Sequential side-chain swaps in a nanobody modeled against ribonuclease VapC

Target, ribonuclease VapC from Actinomycetes (possibly one domain of it): MTLVDVGVWLAAVWGKHQHHEVAATWIDEHPGNLLFCRVTQTGLLRLLSNPSVMGSDVVTRSGAWRVFDQLLEDERISWVDEPMELEGVFRAVSAREDNSHKLWTDDYLAAFAQTASVELATLDRKLAARYPSVQVVTLGTGAH

Starting binder, a nanobody of 112 residues: EVQLVESGGGLVQAGGSLRLSCVASGITFFGTRRAWYRQPPGNERDWVATISGRRTKYADSVKGRFTVSRDNAKNTLYLQMNSLEPEDTATYYCWDDVYRIWGQGTLVTVSS

The two are predicted to dock like this:
């Protein structure tokens, strides 16, 4: 079971994304279940409906929902609720003595993956080192 | 602006084959639904085949004879039509369910 980061979902679904081939191939060949949570669902919906991200390929918010719903037609892909114990783990990974305001989503997804005992798939090469208690799968670096 | 452009239609004898193409000028969303429809002369537009992610579905009238596929790198949807019959004569349209748009159509005529 693998929780998939928004960046991987966007790359997989959008043919003009610079990492499309890597992400789409990885999703297509993955042998296990691929998970959305509320944060990755809303993140994907937001990016697909953002013309600064998508340019002329932007979809309406209804279109973004159609992309999400059609992804879930694959039996390997599902949406999962937040684990009951998440907050304790989230506080433990995020209550740091810095002002790194861009890490909140990464901390949340790492805490989710740790609490649910699932892998976290990402295109961000820095995630694995930042969260040693989480089994991070980094796409595009050789999956050994 | 996203557009769909069908090609590959023409005149073919019964029992023959054709391959239709639908090129999108915008984006291919992997895992999303695209479809072929057809409109016989003087009739309504009928569903033919759908591809969604890795899944394909076909109307009973074409099952076993037609194959839908796509090439995401070329943003192109295909319809391979084999064992064509005169009742397959129609204008064939491509449909994208995310953008909810139609192509302009390509005419297929099957002569007896």
């Amino acid at each position: 079971m693998t929780l998939v980061d928004v960046g991987v979902w966007l790359a997989a679904v959008w043919g003009k994304h610079q990492h499309h081939e890597v992400a789409a191939t990885w999703i297509d060949e993955h042998p296990g279940n691929l998970l959305f949570c509320r944060v990755t669902q809303t993140g994907l919906l937001r990016l697909l409906s953002n013309p600064s991200v998508m340019g002329s390929d932007v979809v309406t918010r209804s279109g973004a929902w159609r992309v999400f719903d059609q992804l879930l037609e694959d039996e390997r892909i599902s949406w999962v609720d937040e684990p009951m114990e998440l907050e304790g783990v989230f506080r433990a990974v995020s209550a740091r003595e810095d002002n790194s305001h861009k890490l909140w989503t990464d901390d949340y997804l790492a805490a989710f993956a740790q609490t649910a005992s699932v892998e976290l798939a990402t295109l961000d090469r820095k995630l694995a080192a930042r969260y040693p208690s989480v089994q991070v799968v980094t796409l595009g670096t050789g999956a050994h | 602006e996203v557009q769909l452009v069908e090609s590959g239609g023409g005149l073919v004898q019964a029992g023959g084959s054709l391959r239709l193409s639908c090129v999108a000028s915008g984006i291919t969303f992997f895992g999303t639904r695209r479809a072929w429809y057809r409109q016989p002369p003087g009739n309504e537009r009928d569903w033919v085949a759908t591809i969604s992610g890795r899944r394909t579905k076909y109307a009973d009238s074409v099952k076993g004879r037609f194959t839908v596929s796509r090439d995401n790198a070329k943003n192109t949807l295909y319809l391979q039509m084999n064992s064509l019959e005169p009742e397959d004569t129609a204008t064939y349209y491509c449909w994208d369910d995310v953008y909810r748009i139609w192509g302009q159509g390509t005419l297929v005529t099957v002569s007896s």

VapC proteins are the toxin half of bacterial toxin-antitoxin pairs. Structures and outcomes here were all computed, not measured; every statement about binding is a prediction resting on a modeled interface score. Numbering is sequential along each chain.

The modeled site combined a nonpolar patch on the target (Val13, Trp14, Leu48, Met54, Val59, Val67) with a polar helical stretch (Arg66, Gln70, Glu73) and nearby loop residues, including Asp57 and Asp74. In the starting binder, CDR1 covered the patch through Phe29 and reached Glu73 through Arg33. CDR2 lay near the target's acidic residues, and CDR3 ran along Arg66, Val67 and Gln70. Each trial changed the template, meaning the best design so far.

Trial 1. The swap was Asp97 to Trp in CDR3. Asp97 made a backbone hydrogen bond to the target's Arg66 and a side-chain hydrogen bond to its Gln70. Predicted affinity for the target after Asp97 to Trp: reduced. The template stood. Trp97 kept the backbone bond and lay against Arg66 and Gln70, but the bond to Gln70 was gone. The likely reason is that a bulky, neutral ring replaced a small acid beside a basic residue.

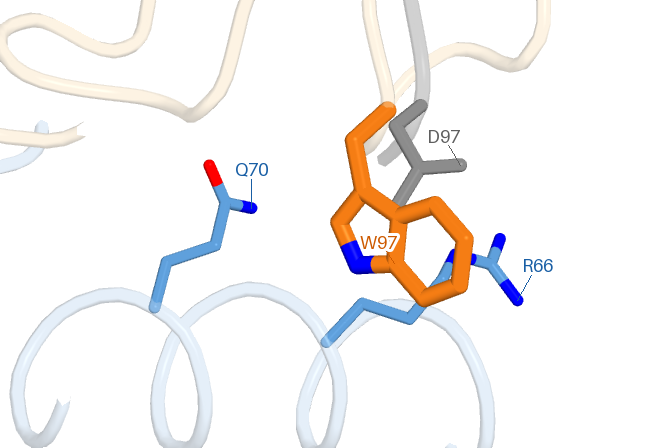
Asp97 to Trp, old side chain gray and new one orange, with the target's Arg66 and Gln70 in blue. Throughout, dashed lines are the polar contacts of just the one model drawn; the discussion ignores those that don't recur across predictions.

Trial 2. Two CDR3 swaps came together: Asp97 to Tyr and Tyr99 to Phe. Asp97 had the bonds described above; Tyr99 packed against the target's Val59 and hydrogen-bonded to the backbone of its Asp57. On this prediction, the pair would make binding weaker, so the template was kept. Tyr97 held no steady contact, while Phe99 kept Val59 but, lacking the hydroxyl, lost the Asp57 bond. The two effects could not be separated.

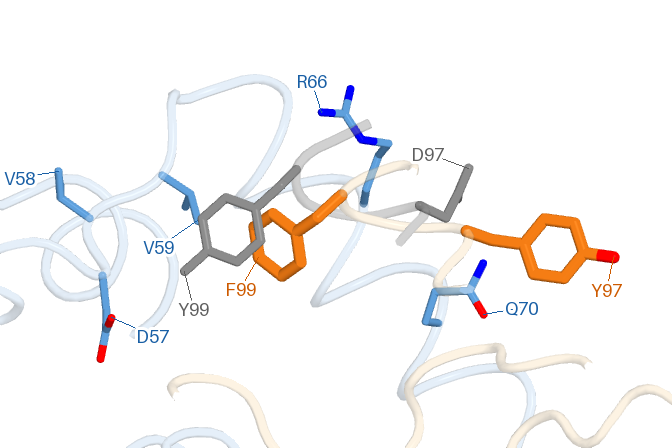
Asp97 to Tyr and Tyr99 to Phe, with the target's Asp57, Val58, Val59, Arg66 and Gln70.

Trial 3. Phe30 to Arg and Thr32 to Leu were made together in CDR1. Phe30 shared a backbone hydrogen bond with the target's Val13 and packed on His20 and Asp28; Thr32 touched Val67. Our model estimated that the pair boosted binding, and both swaps entered the template. Arg30 kept the Val13 bond and His20. Leu32 reached Val13, Val67 and Gln70, plausibly because a larger nonpolar side chain suited that surface, though the pair shared the credit.

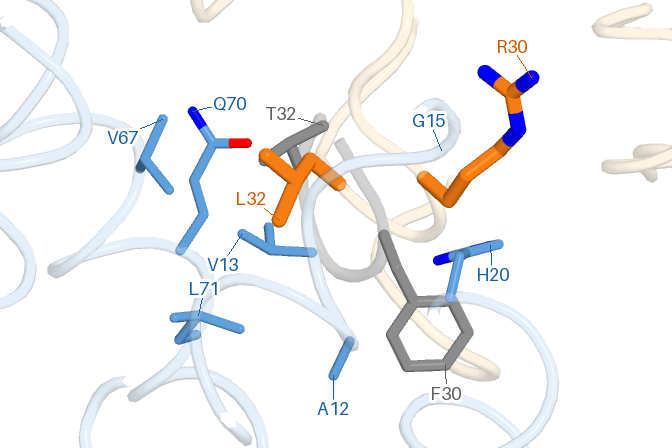
Phe30 to Arg and Thr32 to Leu, with the target's Ala12, Val13, Gly15, His20, Val67, Gln70 and Leu71.

Trial 4. The swap was Arg33 to Pro in CDR1. Arg33 made a backbone hydrogen bond to the target's Gln70, packed on it, and formed a salt bridge with Glu73. The Pro33 variant's predicted engagement with the target likely fades; the template was retained. Pro33 had no steady contact. The binder's Arg34 formed a salt bridge with Glu73 instead, which evidently did not compensate in the model. The loss of a charged side chain at position 33 probably mattered.

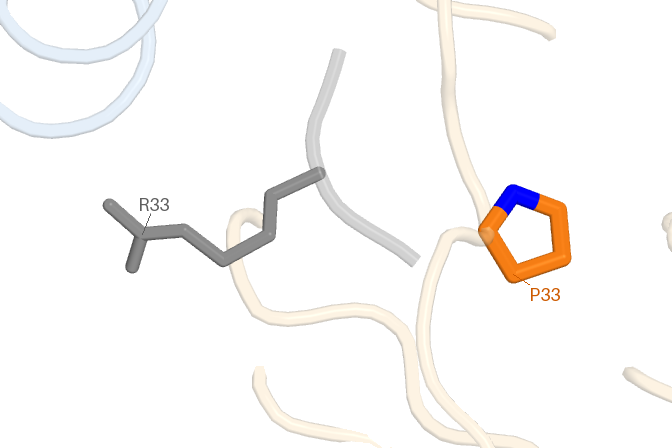
Arg33 to Pro, with the old binder laid onto the new pose and no target residue close enough to be drawn.

Trial 5. Arg33 to Lys was paired with Val98 to Phe in CDR3. Arg33 had the contacts just described; Val98 made a backbone hydrogen bond to the target's Arg66 and packed on Val67. Predicted affinity for the target after the pair of swaps: reduced. Neither was carried forward. Lys33 kept the backbone bond and the salt bridge but no longer packed on Gln70. Phe98 touched Arg66 and Val67 without the backbone bond, perhaps because the larger ring fitted less well. The pair left the blame unassigned.

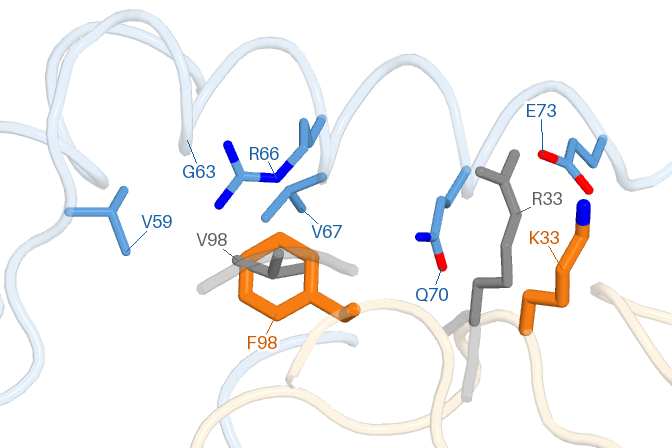
Arg33 to Lys and Val98 to Phe, with the target's Val59, Gly63, Arg66, Val67, Gln70 and Glu73.

Trial 6. Arg30 to Tyr was combined with Arg100 to Asp in CDR3. Arg30 held the target's Val13 and His20; Arg100 packed on Arg66 despite their like charges. On this prediction, the pair would make binding much weaker, and the template did not change. The model did not settle on a reliable placement for either new residue, so the contacts offered no explanation, even though an acid near Arg66 might have looked favorable.

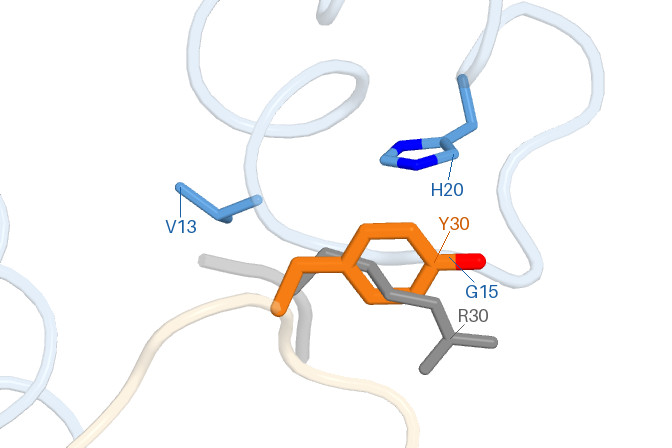
Arg30 to Tyr, with the target's Val13, Gly15 and His20.

Trial 7. The swap was Arg54 to Asp in CDR2. The side chain of Arg54 hydrogen-bonded to the backbone of the target's Asp28 and sat near Arg76, a like charge. Our model estimated that Arg54 to Asp left binding about the same, and the template stayed as it was. Asp54 made no steady contact. Losing a hydrogen bond along with an unfavorable charge pairing may have roughly balanced.

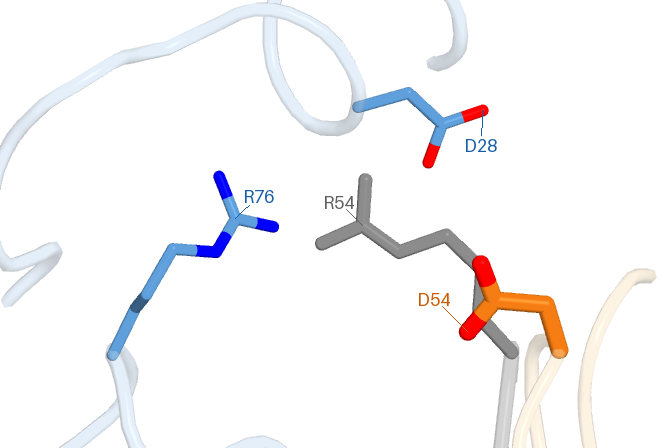
Arg54 to Asp, with the target's Asp28 and Arg76.

Trial 8. Phe29 to Ile in CDR1 accompanied Arg55 to Val in CDR2. Phe29 packed on the target's Val13, Trp14, Leu48, Met54 and Val59; the side chain of Arg55 hydrogen-bonded to the backbone of Glu73. The double variant's predicted engagement with the target likely remains about steady, and neither swap was adopted. Ile29 touched only Trp14, and Val55 nothing steadily. The contacts lost did not explain so small an effect.

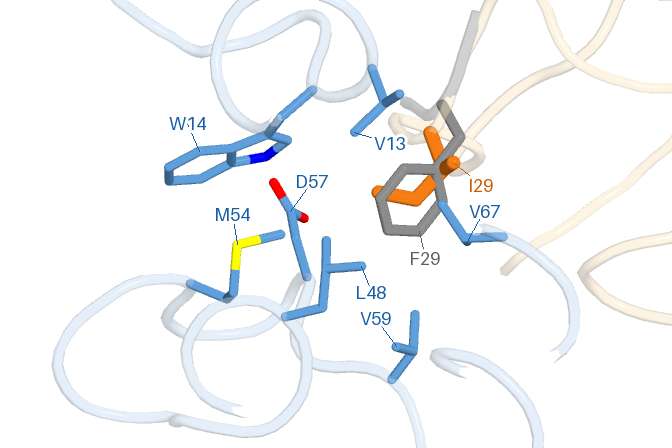
Phe29 to Ile, with the target's Val13, Trp14, Leu48, Met54, Asp57, Val59 and Val67.

Trial 9. The swap was Ser52 to Gly in CDR2, removing a side chain that hydrogen-bonded to the target's Glu73. Predicted affinity for the target after Ser52 to Gly: about unchanged. The template stood. Gly52 made no steady contact, while the binder's Arg54 came to rest on Asp74. The serine bond seemingly contributed little.

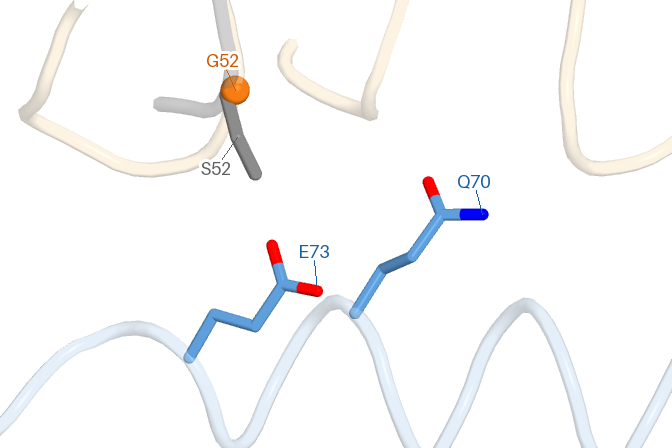
Ser52 to Gly, with the target's Gln70 and Glu73.

Trial 10. The swap was Asp97 to Glu. Asp97 still had its backbone bond to the target's Arg66 and its side-chain bond to Gln70. On this prediction, Asp97 to Glu would make binding little different, and aspartate stayed in the template. Glu97 kept the backbone bond and packed on Gln70 without the side-chain bond. Retaining the negative charge near Arg66 may have offset that loss.

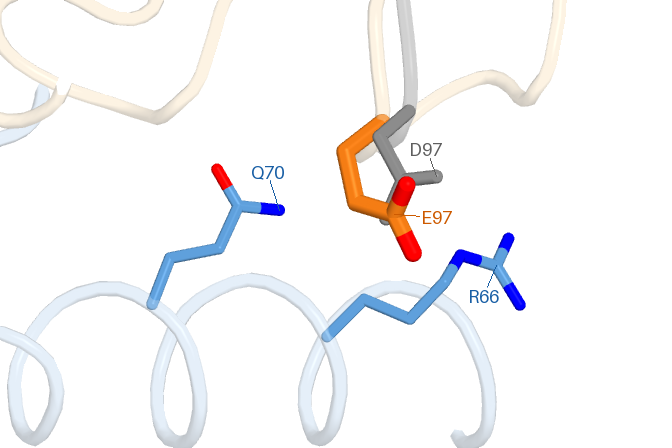
Asp97 to Glu, with the target's Arg66 and Gln70.

Trial 11. Gly26 to Ala in CDR1 was joined with Arg100 to Asn. Gly26 only grazed the target's Asp57; Arg100 packed on Arg66, like charge against like. Our model estimated that the pair diminished binding, so the template was unaltered. Ala26 skimmed Lys16 and Asp57, and Asn100 made only slight contact with Arg66. Nearby, the binder's Thr28 lost its contacts with Trp14, Lys16 and Asp57. That disturbance may have contributed, but neither swap was isolated.

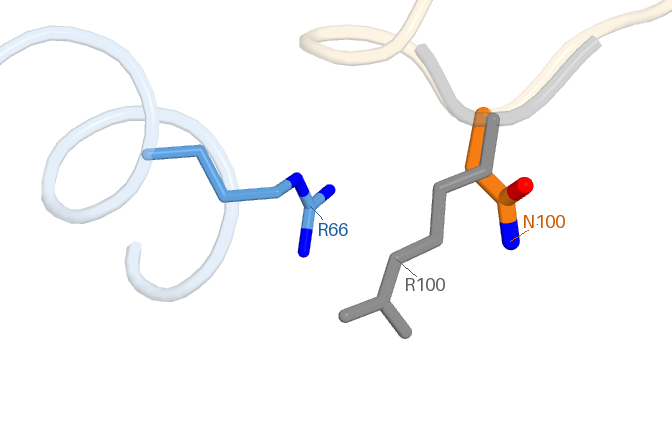
Arg100 to Asn, with the target's Arg66.

Trial 12. Arg55 to Thr was made with Arg100 to Asn. Arg55 hydrogen-bonded through its side chain to the backbone of the target's Glu73, and Arg100 packed on Arg66. The double variant's predicted engagement with the target likely fades sharply; the template remained in place. Neither Thr55 nor Asn100 held a steady contact. Two long, charged side chains had been shortened and neutralized at once, and the size of the drop could not be assigned to either.

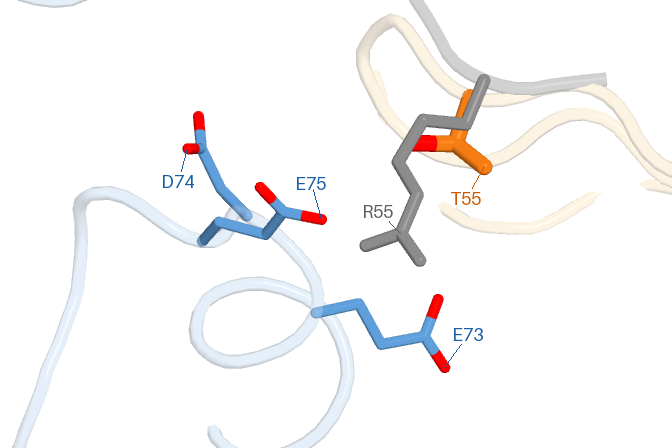
Arg55 to Thr, with the target's Glu73, Asp74 and Glu75.

Trial 13. The swap was Arg100 to Thr alone, again replacing the arginine that packed on the target's Arg66. Predicted affinity for the target after Arg100 to Thr: about unchanged. The arginine was kept. Thr100 still packed on Arg66, and removing the like charge may have offset the loss of a longer side chain.

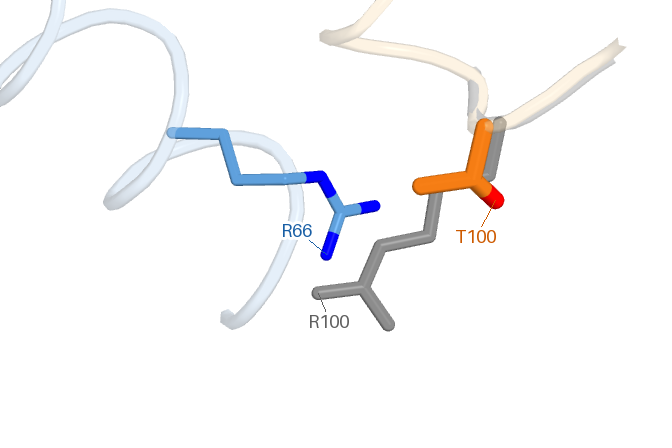
Arg100 to Thr, with the target's Arg66.

Trial 14. Thr28 to Phe in CDR1 was paired with Ser52 to Leu in CDR2. Thr28 hydrogen-bonded to the target's Trp14 and Asp57, shared a backbone bond with Gly15, and packed on Lys16 and Asp57; Ser52 hydrogen-bonded to Glu73. On this prediction, the pair would make binding stronger, and both swaps joined the template. Phe28 kept the Gly15 bond and the packing, and Leu52 packed on Glu73. Larger nonpolar side chains may have covered more surface, but the gain belonged to the pair.

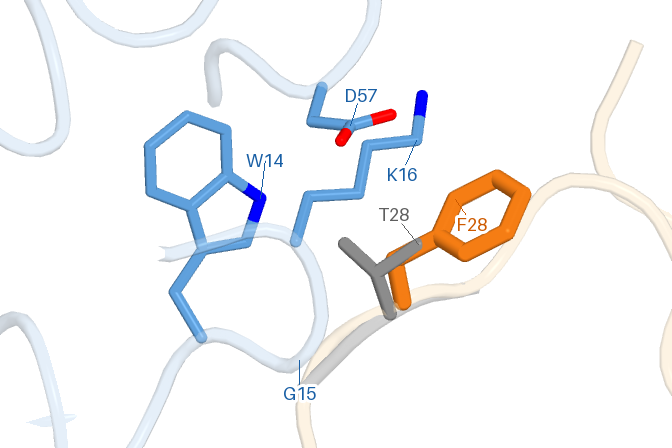
Thr28 to Phe, with the target's Trp14, Gly15, Lys16 and Asp57.

Trial 15. The swap was Phe29 to Leu, at a position packed on the target's Val13, Leu48, Met54 and Val59. Our model estimated that Phe29 to Leu boosted binding, and leucine entered the template. Leu29 packed steadily only on Trp14. It remained nonpolar, as the patch would suggest, but the contacts did not explain why it outscored phenylalanine.

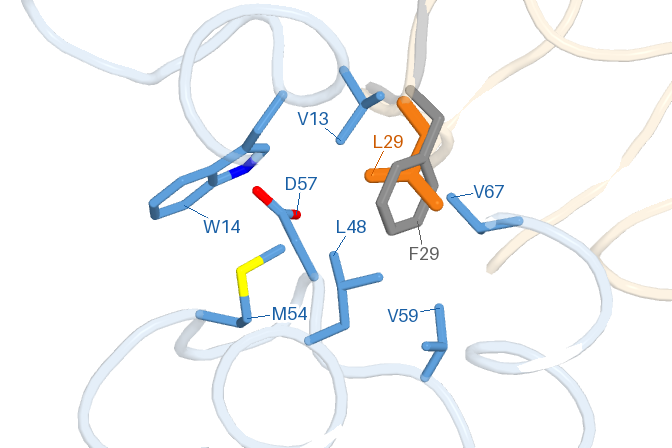
Phe29 to Leu, with the target's Val13, Trp14, Leu48, Met54, Asp57, Val59 and Val67.

Trial 16. Leu52 to Phe was combined with Asp97 to Pro. Leu52 packed on the target's Gln70 and Glu73; Asp97 bonded to Arg66 and Gln70 as before. The double variant's predicted engagement with the target likely fades sharply, and both swaps were dropped. Phe52 moved onto Gln70 and Leu71, while Pro97 merely skimmed Arg66 and Gln70. Loss of the acid near Arg66 was a plausible contributor, not an isolated cause.

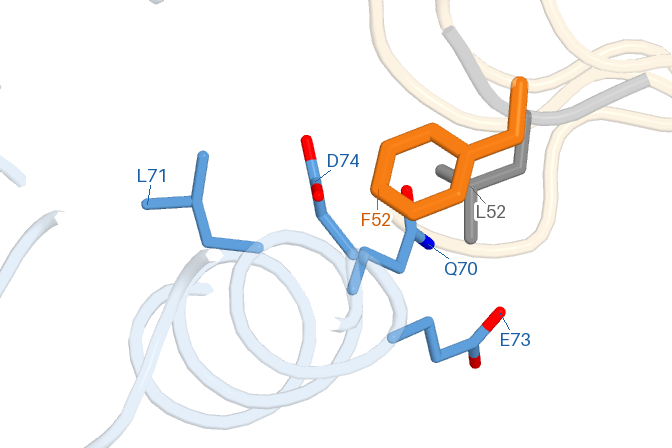
Leu52 to Phe, with the target's Gln70, Leu71, Glu73 and Asp74.

Trial 17. The swap was Arg33 to Gln, at the residue bonded to the target's Gln70 and salt-bridged to Glu73. Predicted affinity for the target after Arg33 to Gln: greatly reduced. Arginine stayed. Gln33 kept the backbone bond and the packing on Gln70, but, being neutral, could not form the salt bridge. The binder's Arg55 paired with Glu73 instead, apparently without making up the difference.

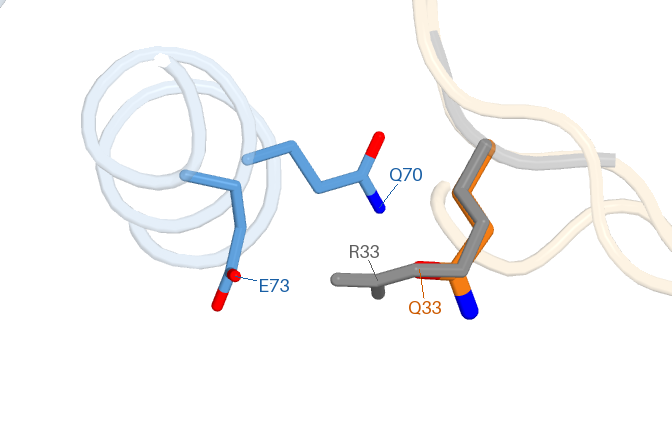
Arg33 to Gln, with the target's Gln70 and Glu73.

Trial 18. The swap was Arg55 to Ile. Arg55 packed on the target's Asp74 and formed a salt bridge with it. On this prediction, Arg55 to Ile would make binding about the same, and the template was not changed. Ile55 had no steady contact, so the salt bridge probably added little.

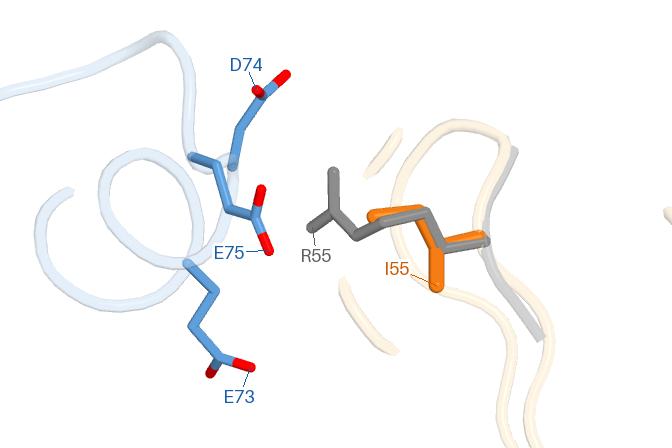
Arg55 to Ile, with the target's Glu73, Asp74 and Glu75.

The best design was therefore the template set in trial 15, carrying Phe28, Leu29, Arg30, Leu32 and Leu52. It was predicted to bind far more strongly than the starting binder.

Best design: EVQLVESGGGLVQAGGSLRLSCVASGIFLRGLRRAWYRQPPGNERDWVATILGRRTKYADSVKGRFTVSRDNAKNTLYLQMNSLEPEDTATYYCWDDVYRIWGQGTLVTVSS

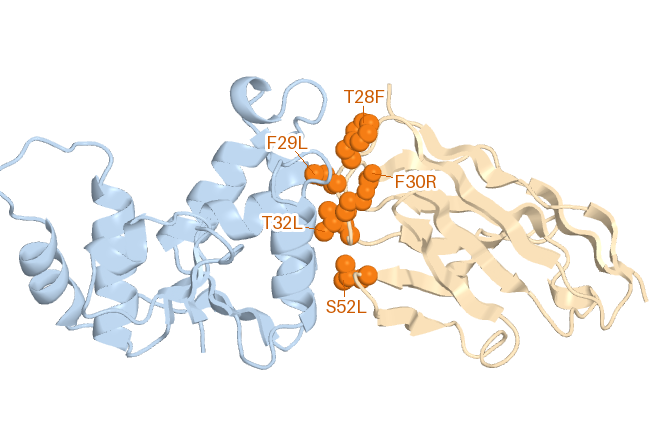
The whole final complex, target pale blue and binder pale orange, with the side chains that differ from the start as orange spheres.

Taken together, the predictions favored a binder that set nonpolar CDR1 side chains against the target's patch and kept charged or polar anchors along its helix. Position 33 was the clearest anchor. It called for arginine facing Glu73: the neutral replacements scored worse, and lysine did too, though only alongside another swap. Position 97 favored a small acid near Arg66 and Gln70. Glutamate was tolerated, whereas tryptophan was not, and tyrosine and proline failed in pairs.

Position 29 favored leucine, and positions 28, 32 and 52 appeared to suit nonpolar side chains, although those swaps were credited only in pairs. Arginine at 30 also came in with a partner. Valine at 98 and tyrosine at 99 were best left alone, on evidence that was likewise paired.

Positions 54, 55 and 100 looked more permissive, since single swaps there changed little. Even so, pairs containing Asn100 or Asp100 did poorly, so changes at 100 warranted caution. The main things to avoid were losing the positive charge at 33 and placing a bulky, neutral ring at 97.